Student: The target is a DUF2513 domain-containing protein from Pseudomonas, or possibly one domain of it.

Its sequence: MKRDMKLVFEILVFIETCVTDIGPAYYEIAQEIGIKRGALDSGDAEEALLEEIVYHLDMLVGGGKISKYEREPNAEQTDETFYQLTWDGHDLLDSMRQVVSIR

The starting minibinder: HKRSVGQLTPAERKKARIIVRQVAERQAKWMGIPPLSEAVQAELAEQLLEVYDEVPDDLLHLQALKIFNRYIARALQ

The two are predicted to dock like this:
Amino acid sequence: MKRDMKLVFEILVFIETCVTDIGPAYYEIAQEIGIKRGALDSGDAEEALLEEIVYHLDMLVGGGKISKYEREPNAEQTDETFYQLTWDGHDLLDSMRQVVSIR
Amino acid sequence: HKRSVGQLTPAERKKARIIVRQVAERQAKWMGIPPLSEAVQAELAEQLLEVYDEVPDDLLHLQALKIFNRYIARALQ
């Protein structure tokens, strides 16, 4: 699976805009991008997009651009994973914006 | 292979209710709106349970969010 820098940009922008301190959950990222791309069909397009999102989230975590917080399940909550931008993730996003904003 | 909603275990029903509550609470914060009533959350949880056997476990939150958004879209129109 190849790295998709447009998808990387969409993920980083959405994480930056999240109103909560711990960032968005995986399923919130998936929905935001899926709606924008018209791919939430509960079928092949959705499945392909979700695989790309997981691949890129894992790669961004491994590359130190985002961090993940895994909340333990208990009587009041299920197991969930949330994502935050690291300092390097902010730098990457800022640099991508400079390229986009140049003309 | 597919079970009816009445055949789901109490643990599965509780899990669906928790998922819907968590999704609805986070979305209410995103939208700046009051939380959904317990009655509405129960109705959305029943909708999640209707497809529980068809949705992979790791996609239940996404399915709940789709259900929530469908409800909100109707309420706002």
């Amino acid at each position: 699976m190849k790295r998709d820098m447009k998808l990387v940009f969409e993920i980083l922008v959405f994480i930056e805009t999240c109103v909560t301190d711990i960032g968005p959950a995986y399923y919130e990222i998936a929905q935001e991008i899926g709606i924008k791309r018209g791919a939430l069909d509960s079928g092949d397009a959705e499945e392909a997009l979700l695989e790309e999102i997981v691949y890129h989230l894992d790669m961004l975590v491994g590359g130190g651009k985002i961090s993940k917080y895994e909340r333990e399940p208990n009587a009041e909550q299920t197991d969930e994973t949330f994502y935050q931008l690291t300092w390097d993730g902010h730098d990457l996003l800022d640099s991508m914006r400079q390229v986009v904003s140049i003309r | 292979h597919k079970r009816s909603v009445g055949q789901l275990t109490p643990a599965e029903r509780k899990k669906a209710r928790i998922i819907v509550r968590q999704v609805a609470e986070r979305q209410a914060k995103w939208m700046g709106i009051p939380p959904l009533s317990e009655a509405v959350q129960a109705e959305l949880a029943e909708q999640l349970l209707e497809v529980y056997d068809e949705v992979p476990d790791d996609l239940l939150h996404l399915q709940a969010l789709k259900i929530f958004n469908r409800y909100i879209a109707r309420a706002l129109q």

Where do they meet?

Tutor: The site spans target helices bearing Y27, E28 and Q31, strand residues R71 and F82, and loops around G23 and T78. The binder uses mainly helices 1 and 3. All structures and outcomes here are computed predictions, with no binding measured.

Student: What do the binder mutations R21->H and R26->L do?

Tutor: Together they are predicted to weaken binding greatly. In helix 1, R21 hydrogen-bonds to the target's E76 backbone, while R26 bonds to its G23 backbone and pairs with its E28. The variant cannot be placed reliably, and neither mutation can be blamed alone.

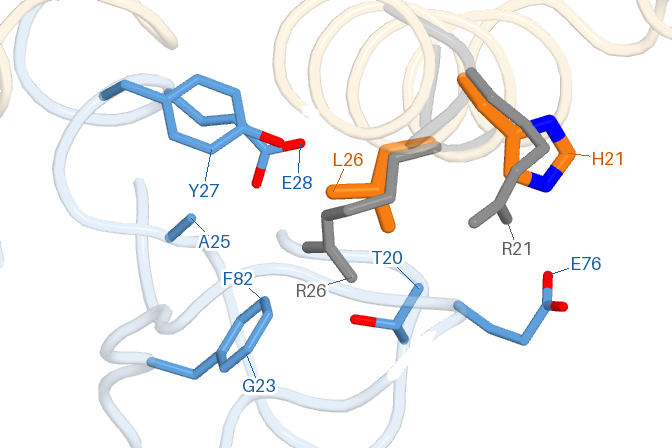
R21->H and R26->L overlaid on the earlier pose, with old side chains gray, new ones orange, and target residues including G23, E28 and E76 blue. In every panel, a dashed line is a polar contact in that particular model; the text follows the consensus of the predictions, so the two can differ.

Student: How about W30->R?

Tutor: It is superior by the score and becomes the working design. This helix 1 tryptophan lies against target F14, T17, C18 and V19. Arginine instead forms a salt bridge with target E28, suggesting that positive charge suits this spot.

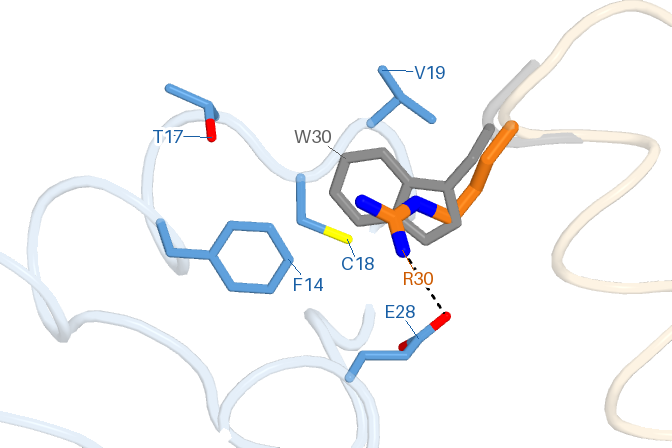
W30->R with target F14, T17, C18, V19 and E28.

Student: And V23->L with Q27->S?

Tutor: That variant is inferior by the score. Both sit in helix 1. Leucine touches target Y27 as valine does, but serine loses glutamine's hydrogen bond to target E28. It may be too short, though its effect is not isolated.

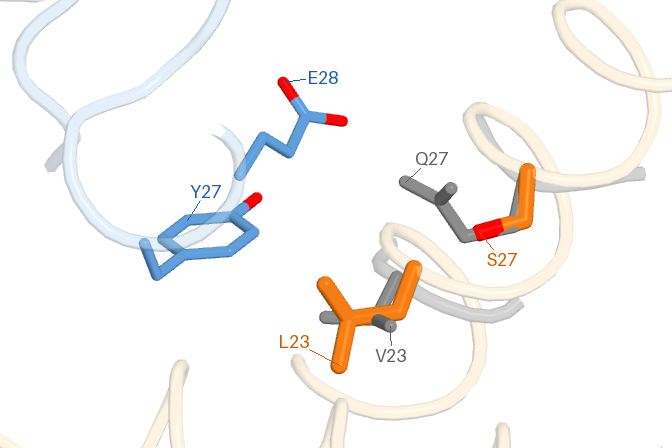
V23->L and Q27->S with target Y27 and E28.

Student: What does R21->S do?

Tutor: It is predicted to weaken binding. The hydrogen bond to the target's E76 backbone disappears with nothing lasting in its place, probably because serine cannot reach that loop.

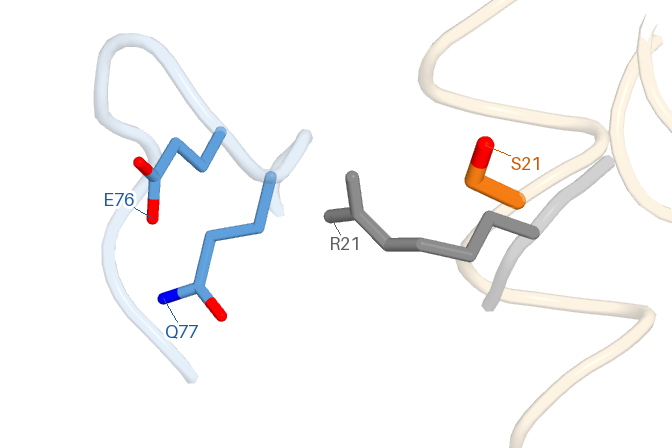
R21->S with target E76 and Q77.

Student: What about its neighbor, with Q22->E?

Tutor: This is predicted to strengthen binding greatly, and it joins the working design. Glutamate keeps glutamine's packing against target Q77 and its hydrogen bonds to target T78's backbone and side chain. It adds packing on that threonine and a salt bridge to target R71. A similar shape with a complementary charge likely explains the gain.

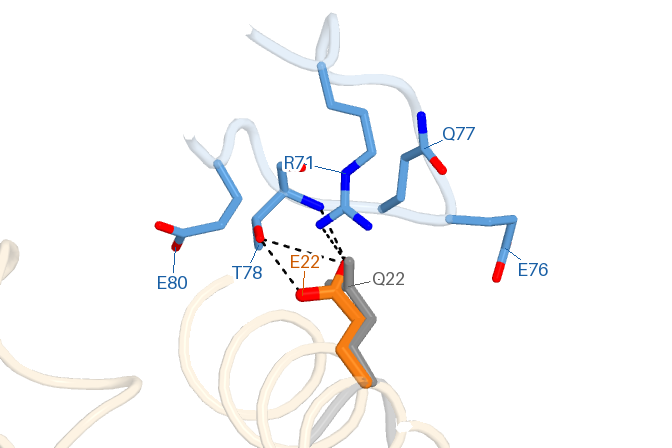
Q22->E with target R71, Q77 and T78.

Student: How does R26->N fare?

Tutor: It is far inferior by the score. Arginine hydrogen-bonds to the target's T20 and G23 backbone, rests against its F82 and forms a salt bridge with its E28. The short, neutral asparagine manages only a hydrogen bond to that glutamate.

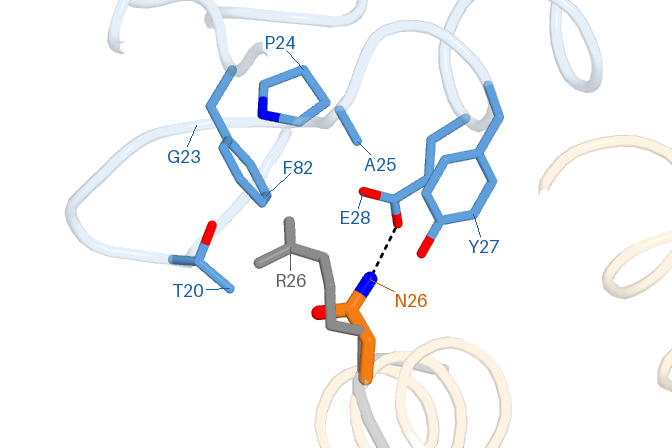
R26->N with target T20, G23, E28 and F82.

Student: And R26->K?

Tutor: Lysine, too, is predicted to weaken binding greatly. It keeps the salt bridge to target E28 but loses target T20, G23 and F82. Charge alone seems insufficient: arginine's flat guanidinium group can donate hydrogen bonds in several directions while also packing.

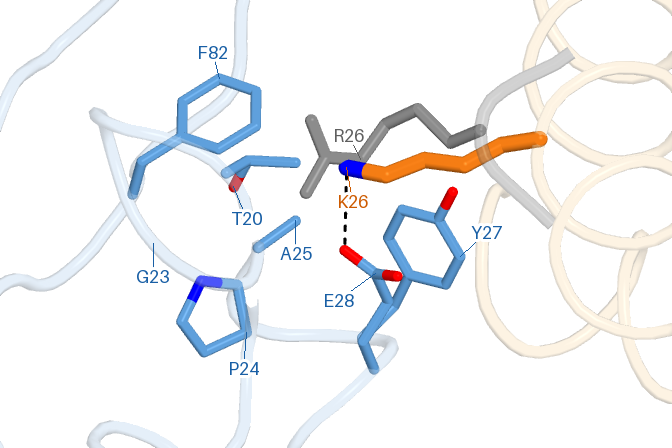
R26->K with target T20, G23, E28 and F82.

Student: What if R26->K comes with N69->S?

Tutor: The pair is inferior to the working design by the score. In helix 3, serine hydrogen-bonds to target Q31, which asparagine only grazes. Lysine now reaches target T20, G23 and E28, but lacks arginine's hydrogen bond to target T20 and contact with target F82. The setback is smaller than with lysine alone, so serine may partly compensate.

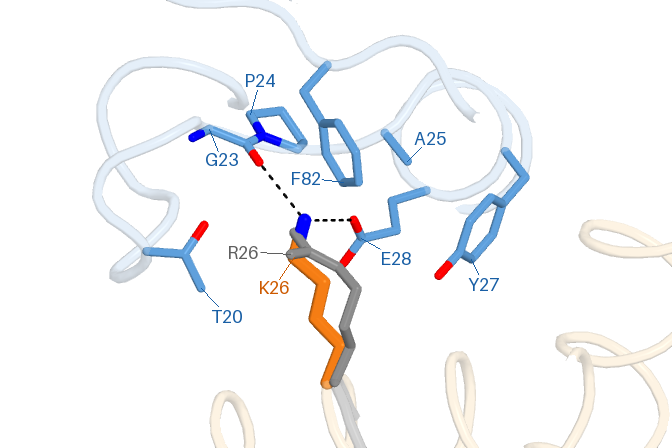
R26->K with target T20, G23, E28 and F82.

Student: What happens with Q27->E?

Tutor: Binding is predicted to weaken. Glutamine's hydrogen bond to target E28 gives way to two neighboring negative charges, which presumably repel. The same substitution at binder position 22 meets an arginine instead.

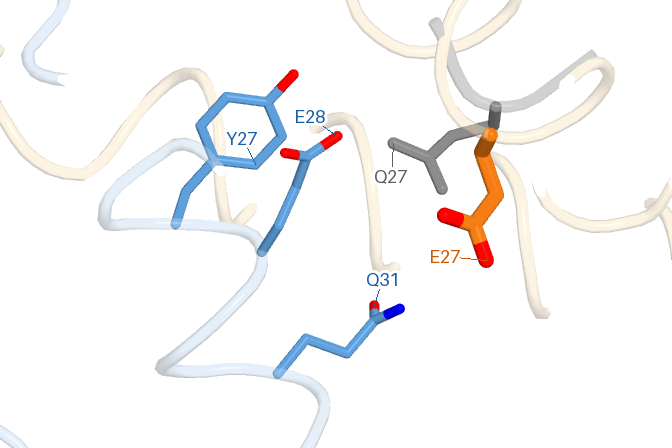
Q27->E with target Y27, E28 and Q31.

Student: And R21->N with N69->Y?

Tutor: By the score, that variant is far inferior. The original residues bond to the target's E76 backbone and brush its Q31. No dependable arrangement emerges for the variant, so contacts cannot show which mutation matters.

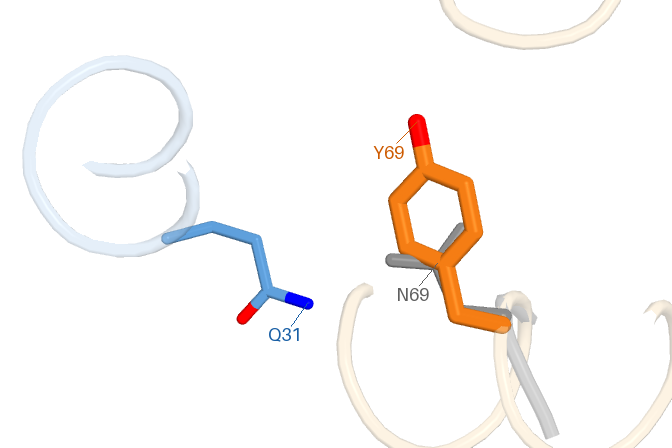
N69->Y with target Q31.

Student: What about I18->L?

Tutor: It is predicted to weaken binding. From helix 1, isoleucine nestles against target E76 and Q77, whereas leucine keeps only the former. Binder R30 also loses a contact with target F14. Where the side chain branches appears to matter against this loop.

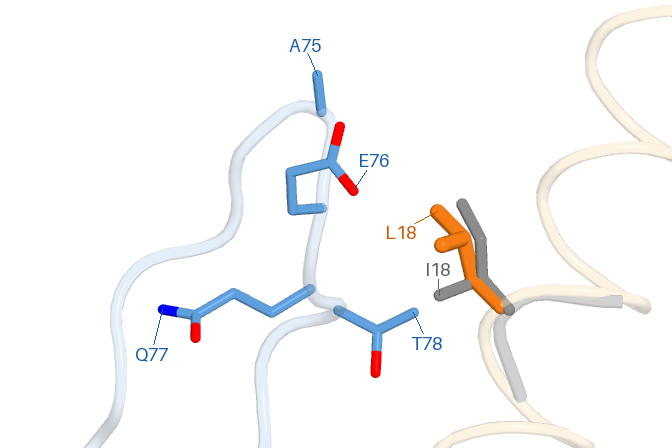
I18->L with target E76 and Q77.

Student: How do L65->I and N69->Q do together?

Tutor: They are inferior by the score. In helix 3, L65 lies across target Y27, E28 and Q31, and isoleucine loses the glutamate. Position 69 still only skims target Q31, while binder Q27 shifts its hydrogen bond from target E28 to Q31. Poorer packing may contribute, but the two effects cannot be separated.

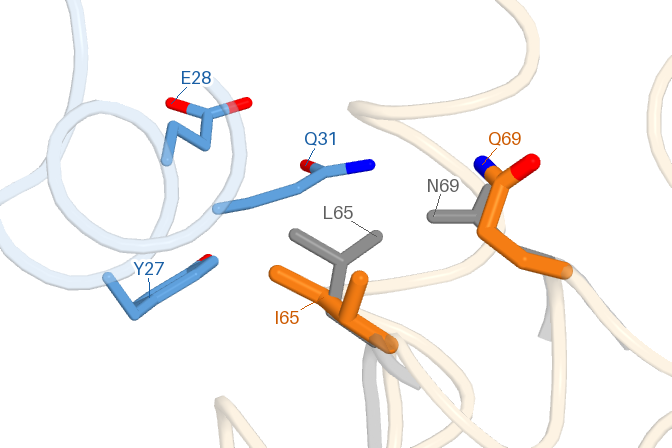
L65->I and N69->Q with target Y27, E28 and Q31.

Student: And I19->E?

Tutor: Binding is predicted to weaken sharply. This helix 1 isoleucine makes only glancing contact with target T78, and the variant has no trustworthy placement. The contacts do not explain so large an effect; perhaps isoleucine supports the binder's own fold.

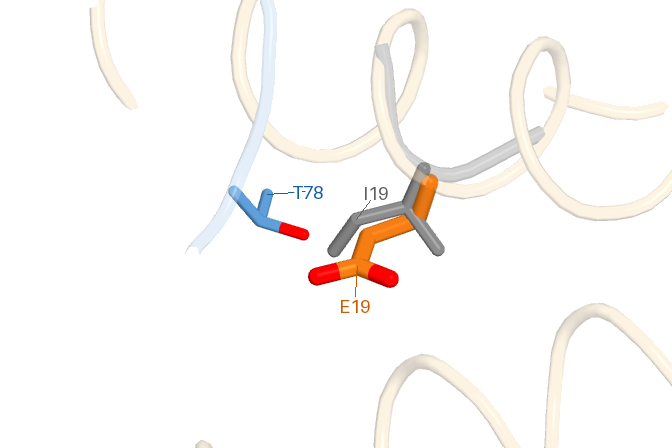
I19->E overlaid on the earlier pose, with target T78.

Student: What do L8->M and N69->V do?

Tutor: This variant is superior by the score, so both enter the working design. Position 8, in a loop, has no persistent target contact either way, and valine merely brushes target Q31, as asparagine does. Elsewhere, binder K66 trades its contacts with target D41 for a hydrogen bond to target S42. That also occurs in inferior variants, so the contacts leave the gain unexplained.

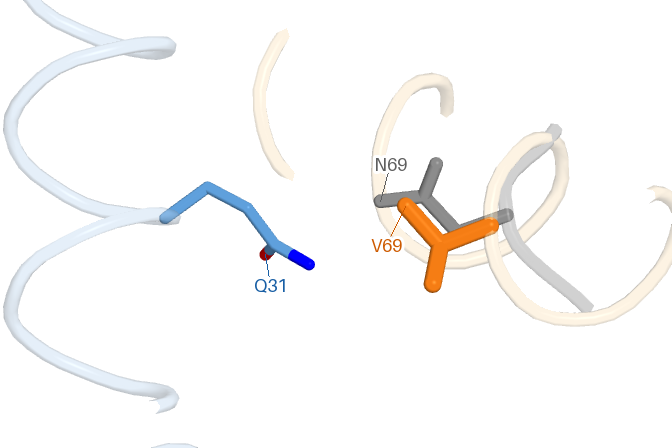
N69->V with target Q31.

Student: How about Q27->H?

Tutor: It is far inferior by the score. Histidine loses the hydrogen bond to target E28 and finds no stable partner, and binder R26 loses its bond to target T20. Glutamine may help organize this polar cluster.

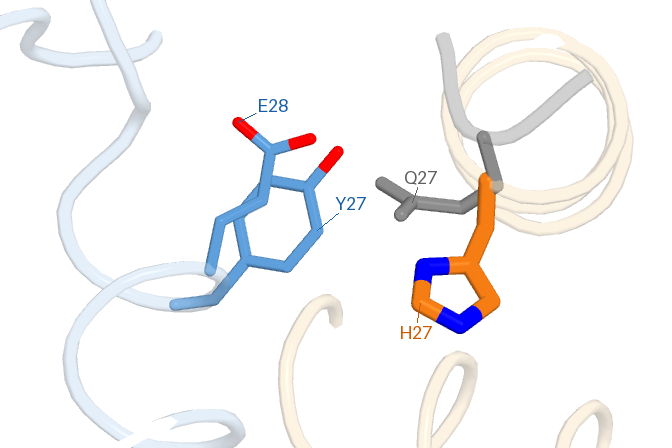
Q27->H with target Y27 and E28.

Student: And Q27->K with H61->L?

Tutor: The pair is predicted to weaken binding. Despite its charge, lysine does not take over glutamine's contact with target E28. In helix 3, leucine keeps histidine's packing against target Y27 and T78 and adds target E80, but cannot retain the hydrogen bond to the threonine. Either lost bond could matter.

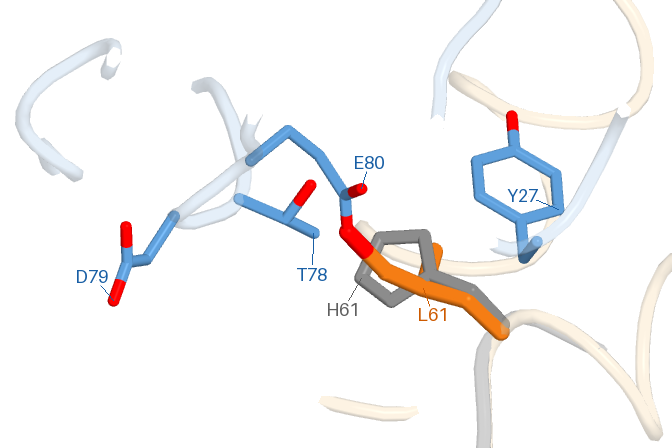
H61->L with target Y27, T78 and E80.

Student: Which design is best overall?

Tutor: The one carrying L8->M, Q22->E, W30->R and N69->V. It is far superior to the start by the score, and its interface is confidently predicted.

Its sequence: HKRSVGQMTPAERKKARIIVREVAERQAKRMGIPPLSEAVQAELAEQLLEVYDEVPDDLLHLQALKIFVRYIARALQ

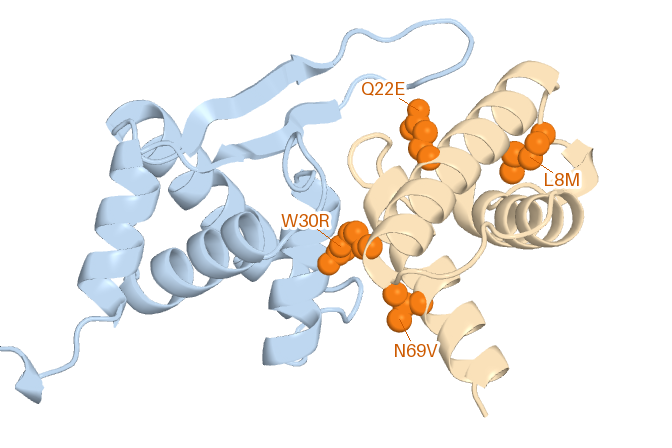
The whole final complex, with the target pale blue, the binder pale orange and side chains that differ from the start as orange spheres.

Student: What does this target want from a binder?

Tutor: On helix 1, the predictions favor glutamate at 22 for target R71 and T78, and arginine at 26 for target T20, G23, E28 and F82. They also favor isoleucine at 18 and arginine at 21 against the target's E76 loop, and glutamine at 27 for its E28. Arginine is preferred to tryptophan at 30, though in the final model it rests on target F14 without the salt bridge.

On helix 3, the favored design keeps H61 hydrogen-bonded to target T78, L62 and L65 packed around target Q31, and K66 paired with target E46, though none is mutated alone.

The predictions argue against shortening binder R21, replacing R26 even with lysine, or putting glutamate at 19 or 27. Charge appears to help where the side chain's reach and shape also fit.